User: The target is a PadR N-terminal domain-containing transcription regulator from Micrococcales.

Target sequence: MPSIILGMHNTSAADDLRESWESVFRQGLLTFWTFVVLDEAAGDVGAIRARVEKVTDGAYRPSEQVLYRQLRRHTDVGLVERHQEQSPHGPARNIFSLSKLGRSVLESFAYRNIRAFSDPVVQAIIERGAK

Starting binder: GRKLKRRLARAYIEEGRRLLGDRAPEAEAEFREAERVVDGIDEDDPEFDDIINNVAYWVYDRVIDKLGPEDEAEVEREFDAVFDAQ

Modelled complex:
Amino acid sequence: MPSIILGMHNTSAADDLRESWESVFRQGLLTFWTFVVLDEAAGDVGAIRARVEKVTDGAYRPSEQVLYRQLRRHTDVGLVERHQEQSPHGPARNIFSLSKLGRSVLESFAYRNIRAFSDPVVQAIIERGAK
Amino acid sequence: GRKLKRRLARAYIEEGRRLLGDRAPEAEAEFREAERVVDGIDEDDPEFDDIINNVAYWVYDRVIDKLGPEDEAEVEREFDAVFDAQ
């Protein structure tokens, strides 16, 4: 069904096309934004979630449970470090920070994949999208 | 609200027991402690949301640590189903 191609004059169809691209795009970039905020400062899951939402102007709003599971997987492979703070009310709080390897991966990913977005052609398109 | 969040946390603990199956007794003391924390925290406590979330994280971690990485995708789906049922 090629309604994706034919929806450019219908705001509902155009929204569907954009949302389809965003779905694929966001799966690939949640890790990037998570690492960007961890590069600035360590934090618990709630703080990381809030900072990701703020830096992306609401575009990335994963649940804390989804974000925690991803942070755990990043910890298992050594990209993120987890430190526990004692809590008088229950299980210890998990504080996450970007490891040396995680920072290296973030920098390589950003250079290889994000750098091109600063090109003036891309910036002009972005400015038109804001209007 | 917070009543729903408490129910979700209880459901997470029960799902953890179910997923561990025959191995659930290995973590029974931890599950009981999680239940005491979830049931005991006052809904007016300013740390309520953080404490409930930390219990859920702890339960998820315990299950994955016992079952191993080969089951992680299924475990994740099962815990997501608990959340979606609310």
């Amino acid at each position: 069904m090629p309604s994706i191609i034919l929806g450019m004059h219908n705001t509902s169809a155009a929204d569907d096309l954009r949302e389809s691209w965003e779905s694929v795009f966001r799966q690939g970039l949640l890790t990037f934004w998570t690492f960007v905020v961890l590069d600035e400062a360590a934090g618990d899951v709630g703080a990381i979630r809030a900072r990701v939402e703020k830096v992306t102007d609401g575009a990335y709003r994963p649940s804390e449970q989804v974000l925690y599971r991803q942070l755990r997987r990043h910890t298992d492979v050594g990209l993120v470090e987890r430190h526990q703070e004692q809590s008088p009310h229950g299980p210890a709080r998990n504080i996450f920070s970007l490891s040396k390897l995680g920072r290296s991966v973030l920098e390589s990913f950003a250079y290889r994949n994000i750098r091109a977005f600063s090109d003036p052609v891309v910036q002009a398109i972005i400015e038109r999208g804001a209007k | 609200g917070r009543k729903l969040k408490r129910r979700l946390a209880r459901a997470y603990i029960e799902e953890g027991r179910r997923l561990l199956g025959d191995r659930a007794p290995e973590a029974e003391a931890e599950f009981r402690e999680a239940e005491r924390v979830v049931d005991g925290i006052d809904e007016d406590d300013p740390e309520f949301d953080d404490i409930i979330n930390n219990v859920a994280y702890w339960v998820y971690d315990r299950v994955i640590d016992k079952l191993g990485p080969e089951d992680e995708a299924e475990v994740e789906r099962e815990f997501d189903a608990v959340f979606d049922a609310q």

All structures and effects on binding here come from computation, not from experiments.

What does Y12K+D61I do? The binder's Y12 grazes target Q65 and R69, while D61 hydrogen-bonds to Y68, rests against Y68 and R72, and forms salt bridges with R72 and R82.

Reply: The pair is predicted to be very harmful, and the starting binder remains the working design. No reliable bound structure emerges. Isoleucine cannot pair with arginines, and lysine brings positive charge near R69, so either edit could be responsible.

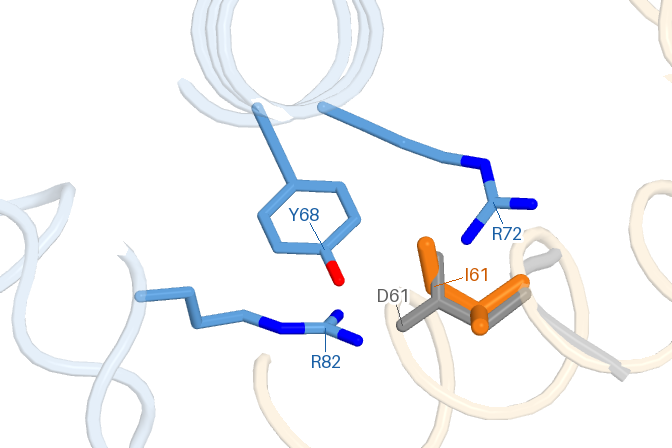
D61I is overlaid on the earlier design's pose near target Y68, R72 and R82, with the old side chain gray, the new one orange and target residues blue. The close-ups each come from a single predicted structure, whose polar contacts are dashed; the discussion ignores those that don't recur across predictions.

User: What about Y57F+I64Y? Binder Y57 lies against target V45 and Y68 and hydrogen-bonds to E64, and binder I64 touches target R72.

Reply: This mutant is predicted to be harmless but no better, so it is not kept. F57 loses the hydrogen bond yet still contacts V45, E64 and Y68, while Y64 stays on target R72. Preserved packing may explain the tolerance.

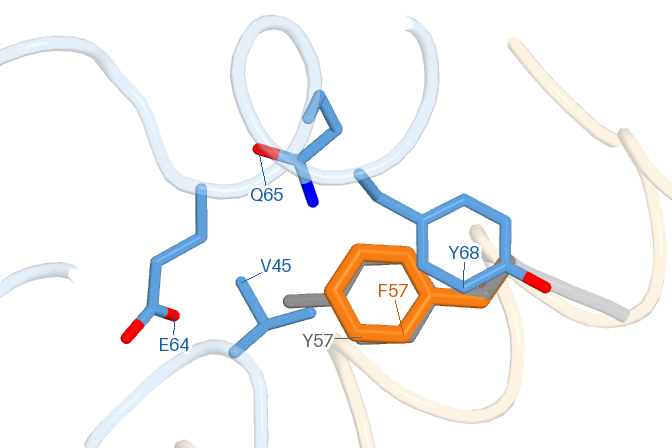
Y57F is shown with target V45, E64, Q65 and Y68.

User: How does E76D fare? Binder E76, on helix 4, leans on target R69 and forms a salt bridge with R73.

Reply: It is predicted to be helpful and enters the working design. The aspartate keeps those contacts and adds a salt bridge to R69, and binder Y60 picks up target Y68. The shorter side chain probably places its charge better between the arginines.

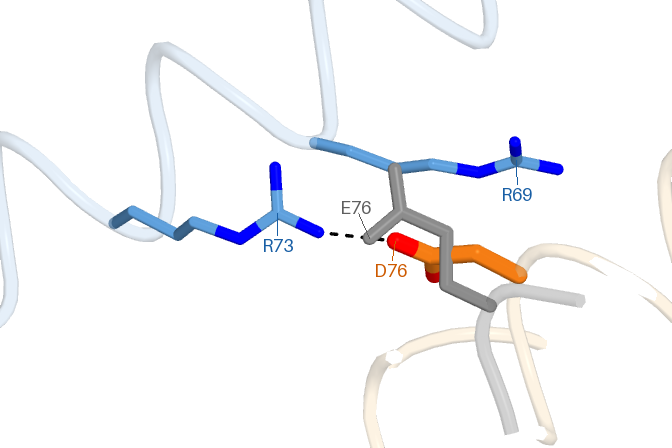
E76D appears beside target R69 and R73.

User: And I64W, replacing the helix 3 isoleucine that rests on target R72?

Reply: The prediction is that it is harmful, so I64 stays. Tryptophan reaches target R72 and R73 and hydrogen-bonds to target D76, but binder Y60 loses touch with R72. The bulky ring may disturb its neighbor's fit.

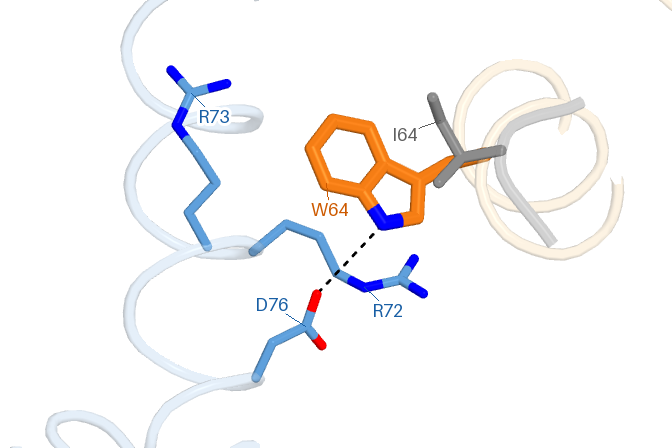
I64W is drawn with target R72, R73 and D76.

User: What does Y57F do alone? In the working design, Y57 touches target V45, Q65 and Y68.

Reply: It is predicted to be harmless, with no gain that would displace the tyrosine. Phenylalanine holds the same partners and also touches target E64, which suggests that the hydroxyl is dispensable.

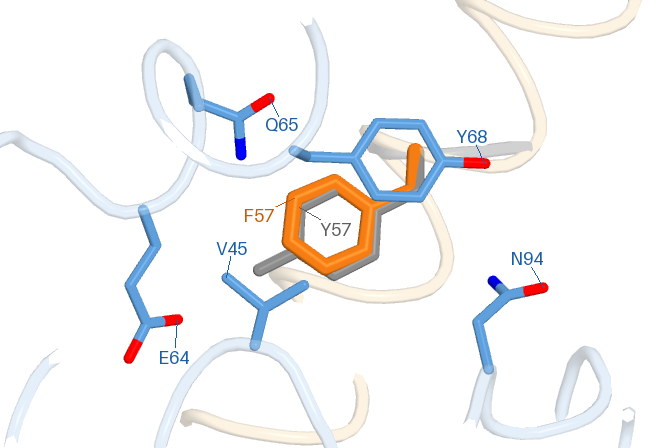
Y57F sits among target V45, E64, Q65, Y68 and N94.

User: Consider Y57K+I64D. These replace the ring lying on target V45, Q65 and Y68 and the isoleucine on target R72.

Reply: Together they are predicted to be severely harmful and are discarded. The complex cannot be modelled with confidence. Both edits put charge where largely nonpolar side chains packed, a plausible cause, though their effects cannot be separated.

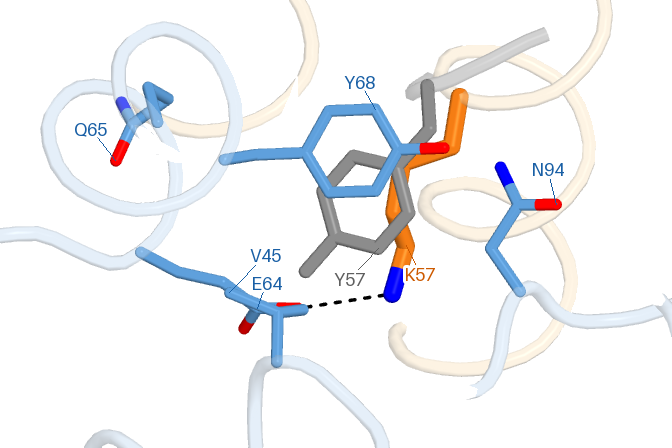
Y57K is shown near target V45, E64, Q65, Y68 and N94.

User: How about Y57M+E72M? Y57 has those same partners, and binder E72 pairs with target R73 while sitting near the like-charged target D76.

Reply: This combination is predicted to be very harmful, leaving the working design unchanged. Again there is no dependable pose. Flexible methionine may be a poor substitute for a flat ring at 57, but the edit at 72 could contribute.

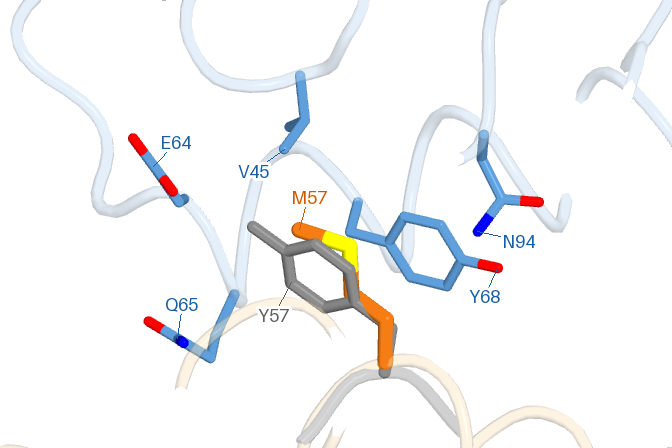
Y57M is pictured with target V45, E64, Q65, Y68 and N94.

User: What happens with I51V? Binder I51 contacts H89 in a target loop.

Reply: The edit is predicted to be harmless, making too little difference to be adopted. Valine still reaches H89, which binder E47 now touches too. The missing carbon apparently matters little here.

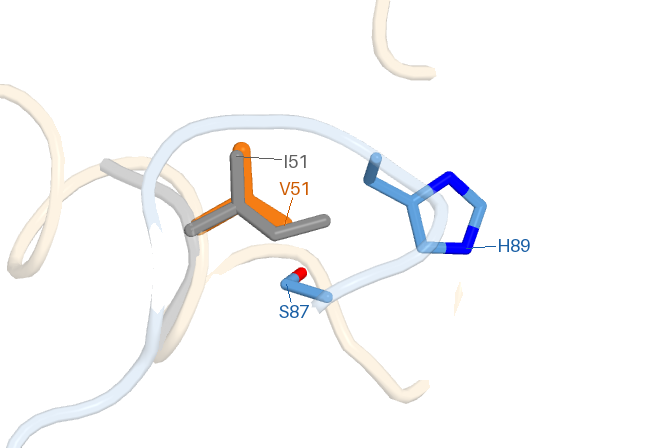
I51V is seen beside target S87 and H89.

User: And N53I+E72L? Binder N53 hydrogen-bonds to target E64, and binder E72 has its salt bridge to R73, close to target D76.

Reply: These edits are predicted to be harmful and are dropped. I53 rests on target Q65 without the bond to E64, and L72 makes no lasting contact. Binder Y12 also trades a hydrogen bond to Q65 for simple packing. Losing polar partners at either edited site could explain the decline.

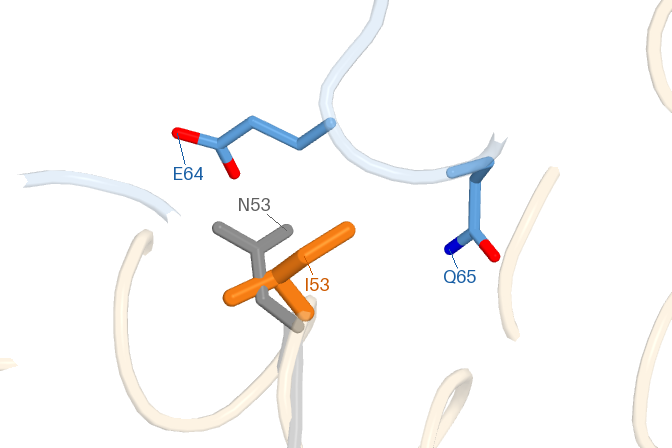
N53I is drawn with target E64 and Q65.

User: What if N53Y alone replaces that asparagine bonded to target E64?

Reply: That is predicted to be harmful as well, so N53 stays. Tyrosine only brushes E64, while binder Y12 loses its hydrogen bond to target Q65 and Y57 its contact there. A compact hydrogen-bonding side chain seems to fit this spot better.

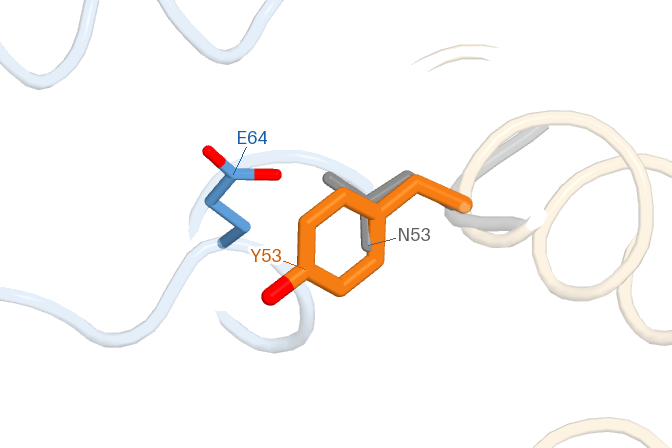
N53Y is shown next to target E64.

User: What about E72S+F83D? Binder E72 lies by target R73 and D76 as before, and F83, on helix 4, has no consistent target contact.

Reply: The pair is predicted to be very helpful, and both edits join the working design. S72 hydrogen-bonds to target R73, D83 forms a salt bridge with R69, and binder F79 now rests on R69 too. Serine probably relieves repulsion from target D76 while aspartate adds attraction, but neither is tested alone.

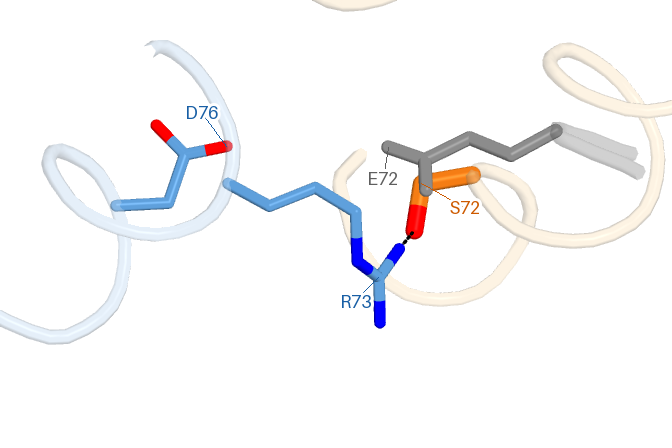
E72S appears with target R73 and D76.

User: How does I64L compare? Binder I64 still rests on target R72.

Reply: It is predicted to be harmful and is not retained. Leucine also touches R72, while more distant contacts shift: binder N54 leaves target P91, for instance, and binder D50 approaches the like-charged target D44. The local contacts do not explain the loss.

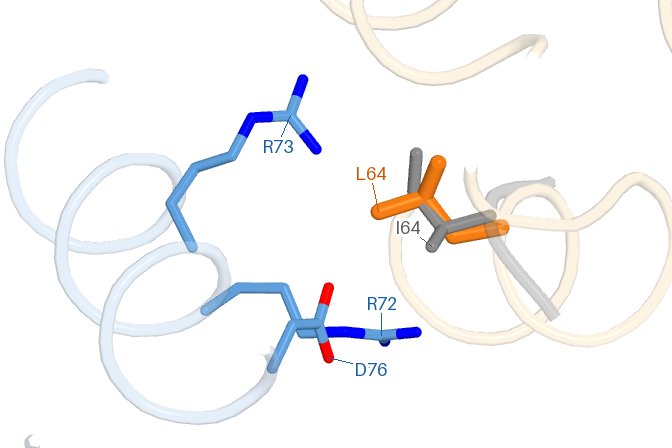
I64L is pictured near target R72, R73 and D76.

User: And N54E, where the binder's asparagine touches target P91?

Reply: The prediction is a harmless edit with no real gain, so N54 remains. Glutamate keeps P91, reaches target R93 and hydrogen-bonds to N94. The cost of stripping water from its charge may offset these additions.

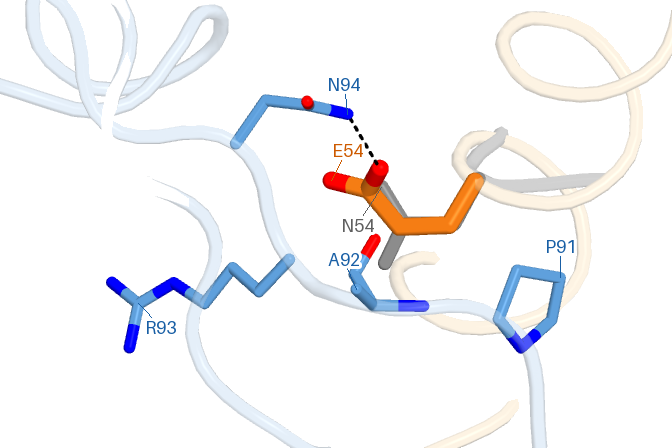
N54E is drawn with target P91, A92, R93 and N94.

User: What does D49H+W58F do? Neither binder residue has a steady target contact in the working design.

Reply: This mutant is predicted to be helpful and becomes the working design. H49 hydrogen-bonds to target E64, and F58 settles against P91. Histidine plausibly suits an acidic neighbor better than aspartate does, and the smaller ring may fit the proline better, though the credit cannot be divided.

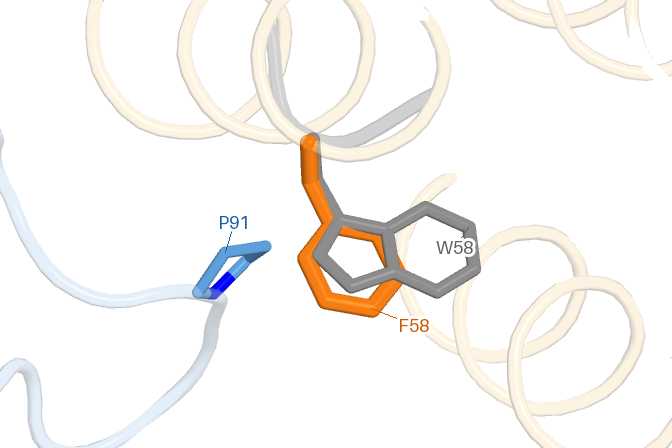
W58F is shown beside target P91.

User: What about F79V? Binder F79 lies against target R69.

Reply: It is predicted to be strongly harmful, so F79 stays. Valine still touches R69, but that arginine loses its hydrogen bond to binder Y12 and its salt bridge to D83, pairing with binder D76 instead. The broad ring probably holds R69 in position for those partners.

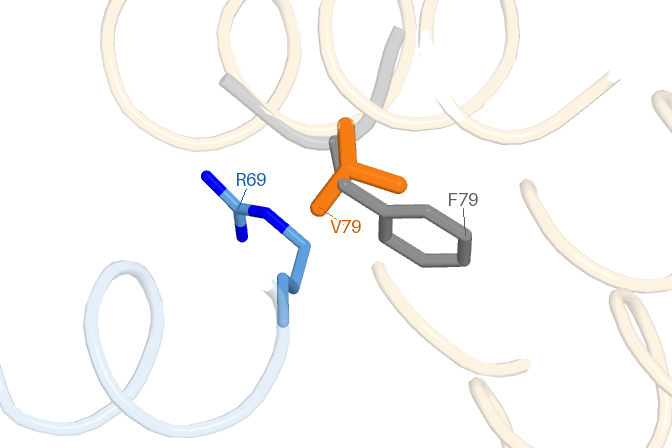
F79V appears next to target R69.

User: And Y12F+D61T? Binder Y12 now touches target Q65 and hydrogen-bonds to R69. D61 contacts and hydrogen-bonds to Y68, with salt bridges to R72 and R82.

Reply: The pair is predicted to be very harmful and is set aside. No credible complex is obtained. Phenylalanine lacks the hydroxyl that bonded to R69, and threonine lacks the charge for the arginines. Both mutants that alter D61 also alter Y12, so the cause remains ambiguous.

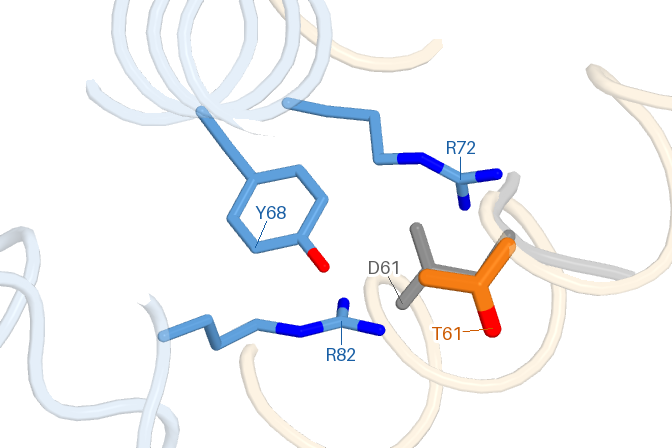
D61T is overlaid on the earlier design's pose near target Y68, R72 and R82.

User: Which design is best overall?

Reply: The one carrying D49H+W58F+E72S+E76D+F83D. It is predicted to bind far better than the starting binder, with a confidently modelled interface.

Final binder: GRKLKRRLARAYIEEGRRLLGDRAPEAEAEFREAERVVDGIDEDDPEFHDIINNVAYFVYDRVIDKLGPEDSAEVDREFDAVDDAQ

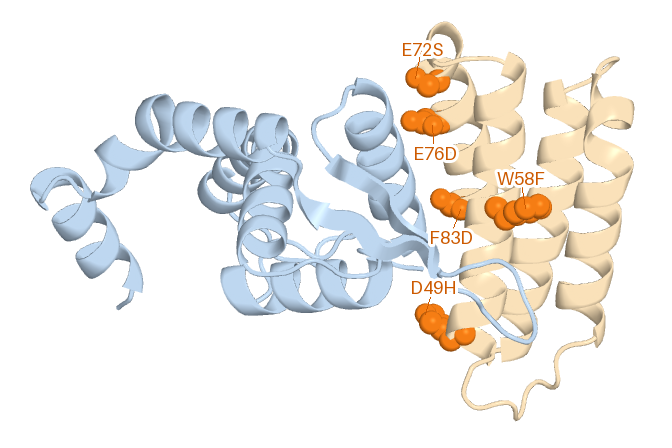
The whole final complex shows the target in pale blue, the binder in pale orange and the side chains that differ from the start as orange spheres.

User: What does this target want from a binder?

Reply: The predictions favor acidic and aromatic side chains around its arginines. Target R69 is surrounded by binder D76, D80 and D83, the rings of Y60 and F79, and the hydroxyl of Y12. Target R72 pairs with binder D61 and D65, and D61 also engages target R82 and Y68. At binder position 64, isoleucine fares better against R72 than leucine or tryptophan.

They also favor tyrosine or phenylalanine at binder 57 against target V45 and Y68, hydrogen-bond donors such as H49 and N53 facing target E64, and nonpolar V55 and F58 on target P91. Small, neutral, polar serine appears to suit binder 72, near target D76.

The changes to avoid are shrinking F79, putting bulky or nonpolar residues at 53 and, on the evidence of paired edits only, removing the ring at 57 or replacing Y12 and D61. Extra contacts alone, as with I64W and N54E, do not guarantee better predicted binding.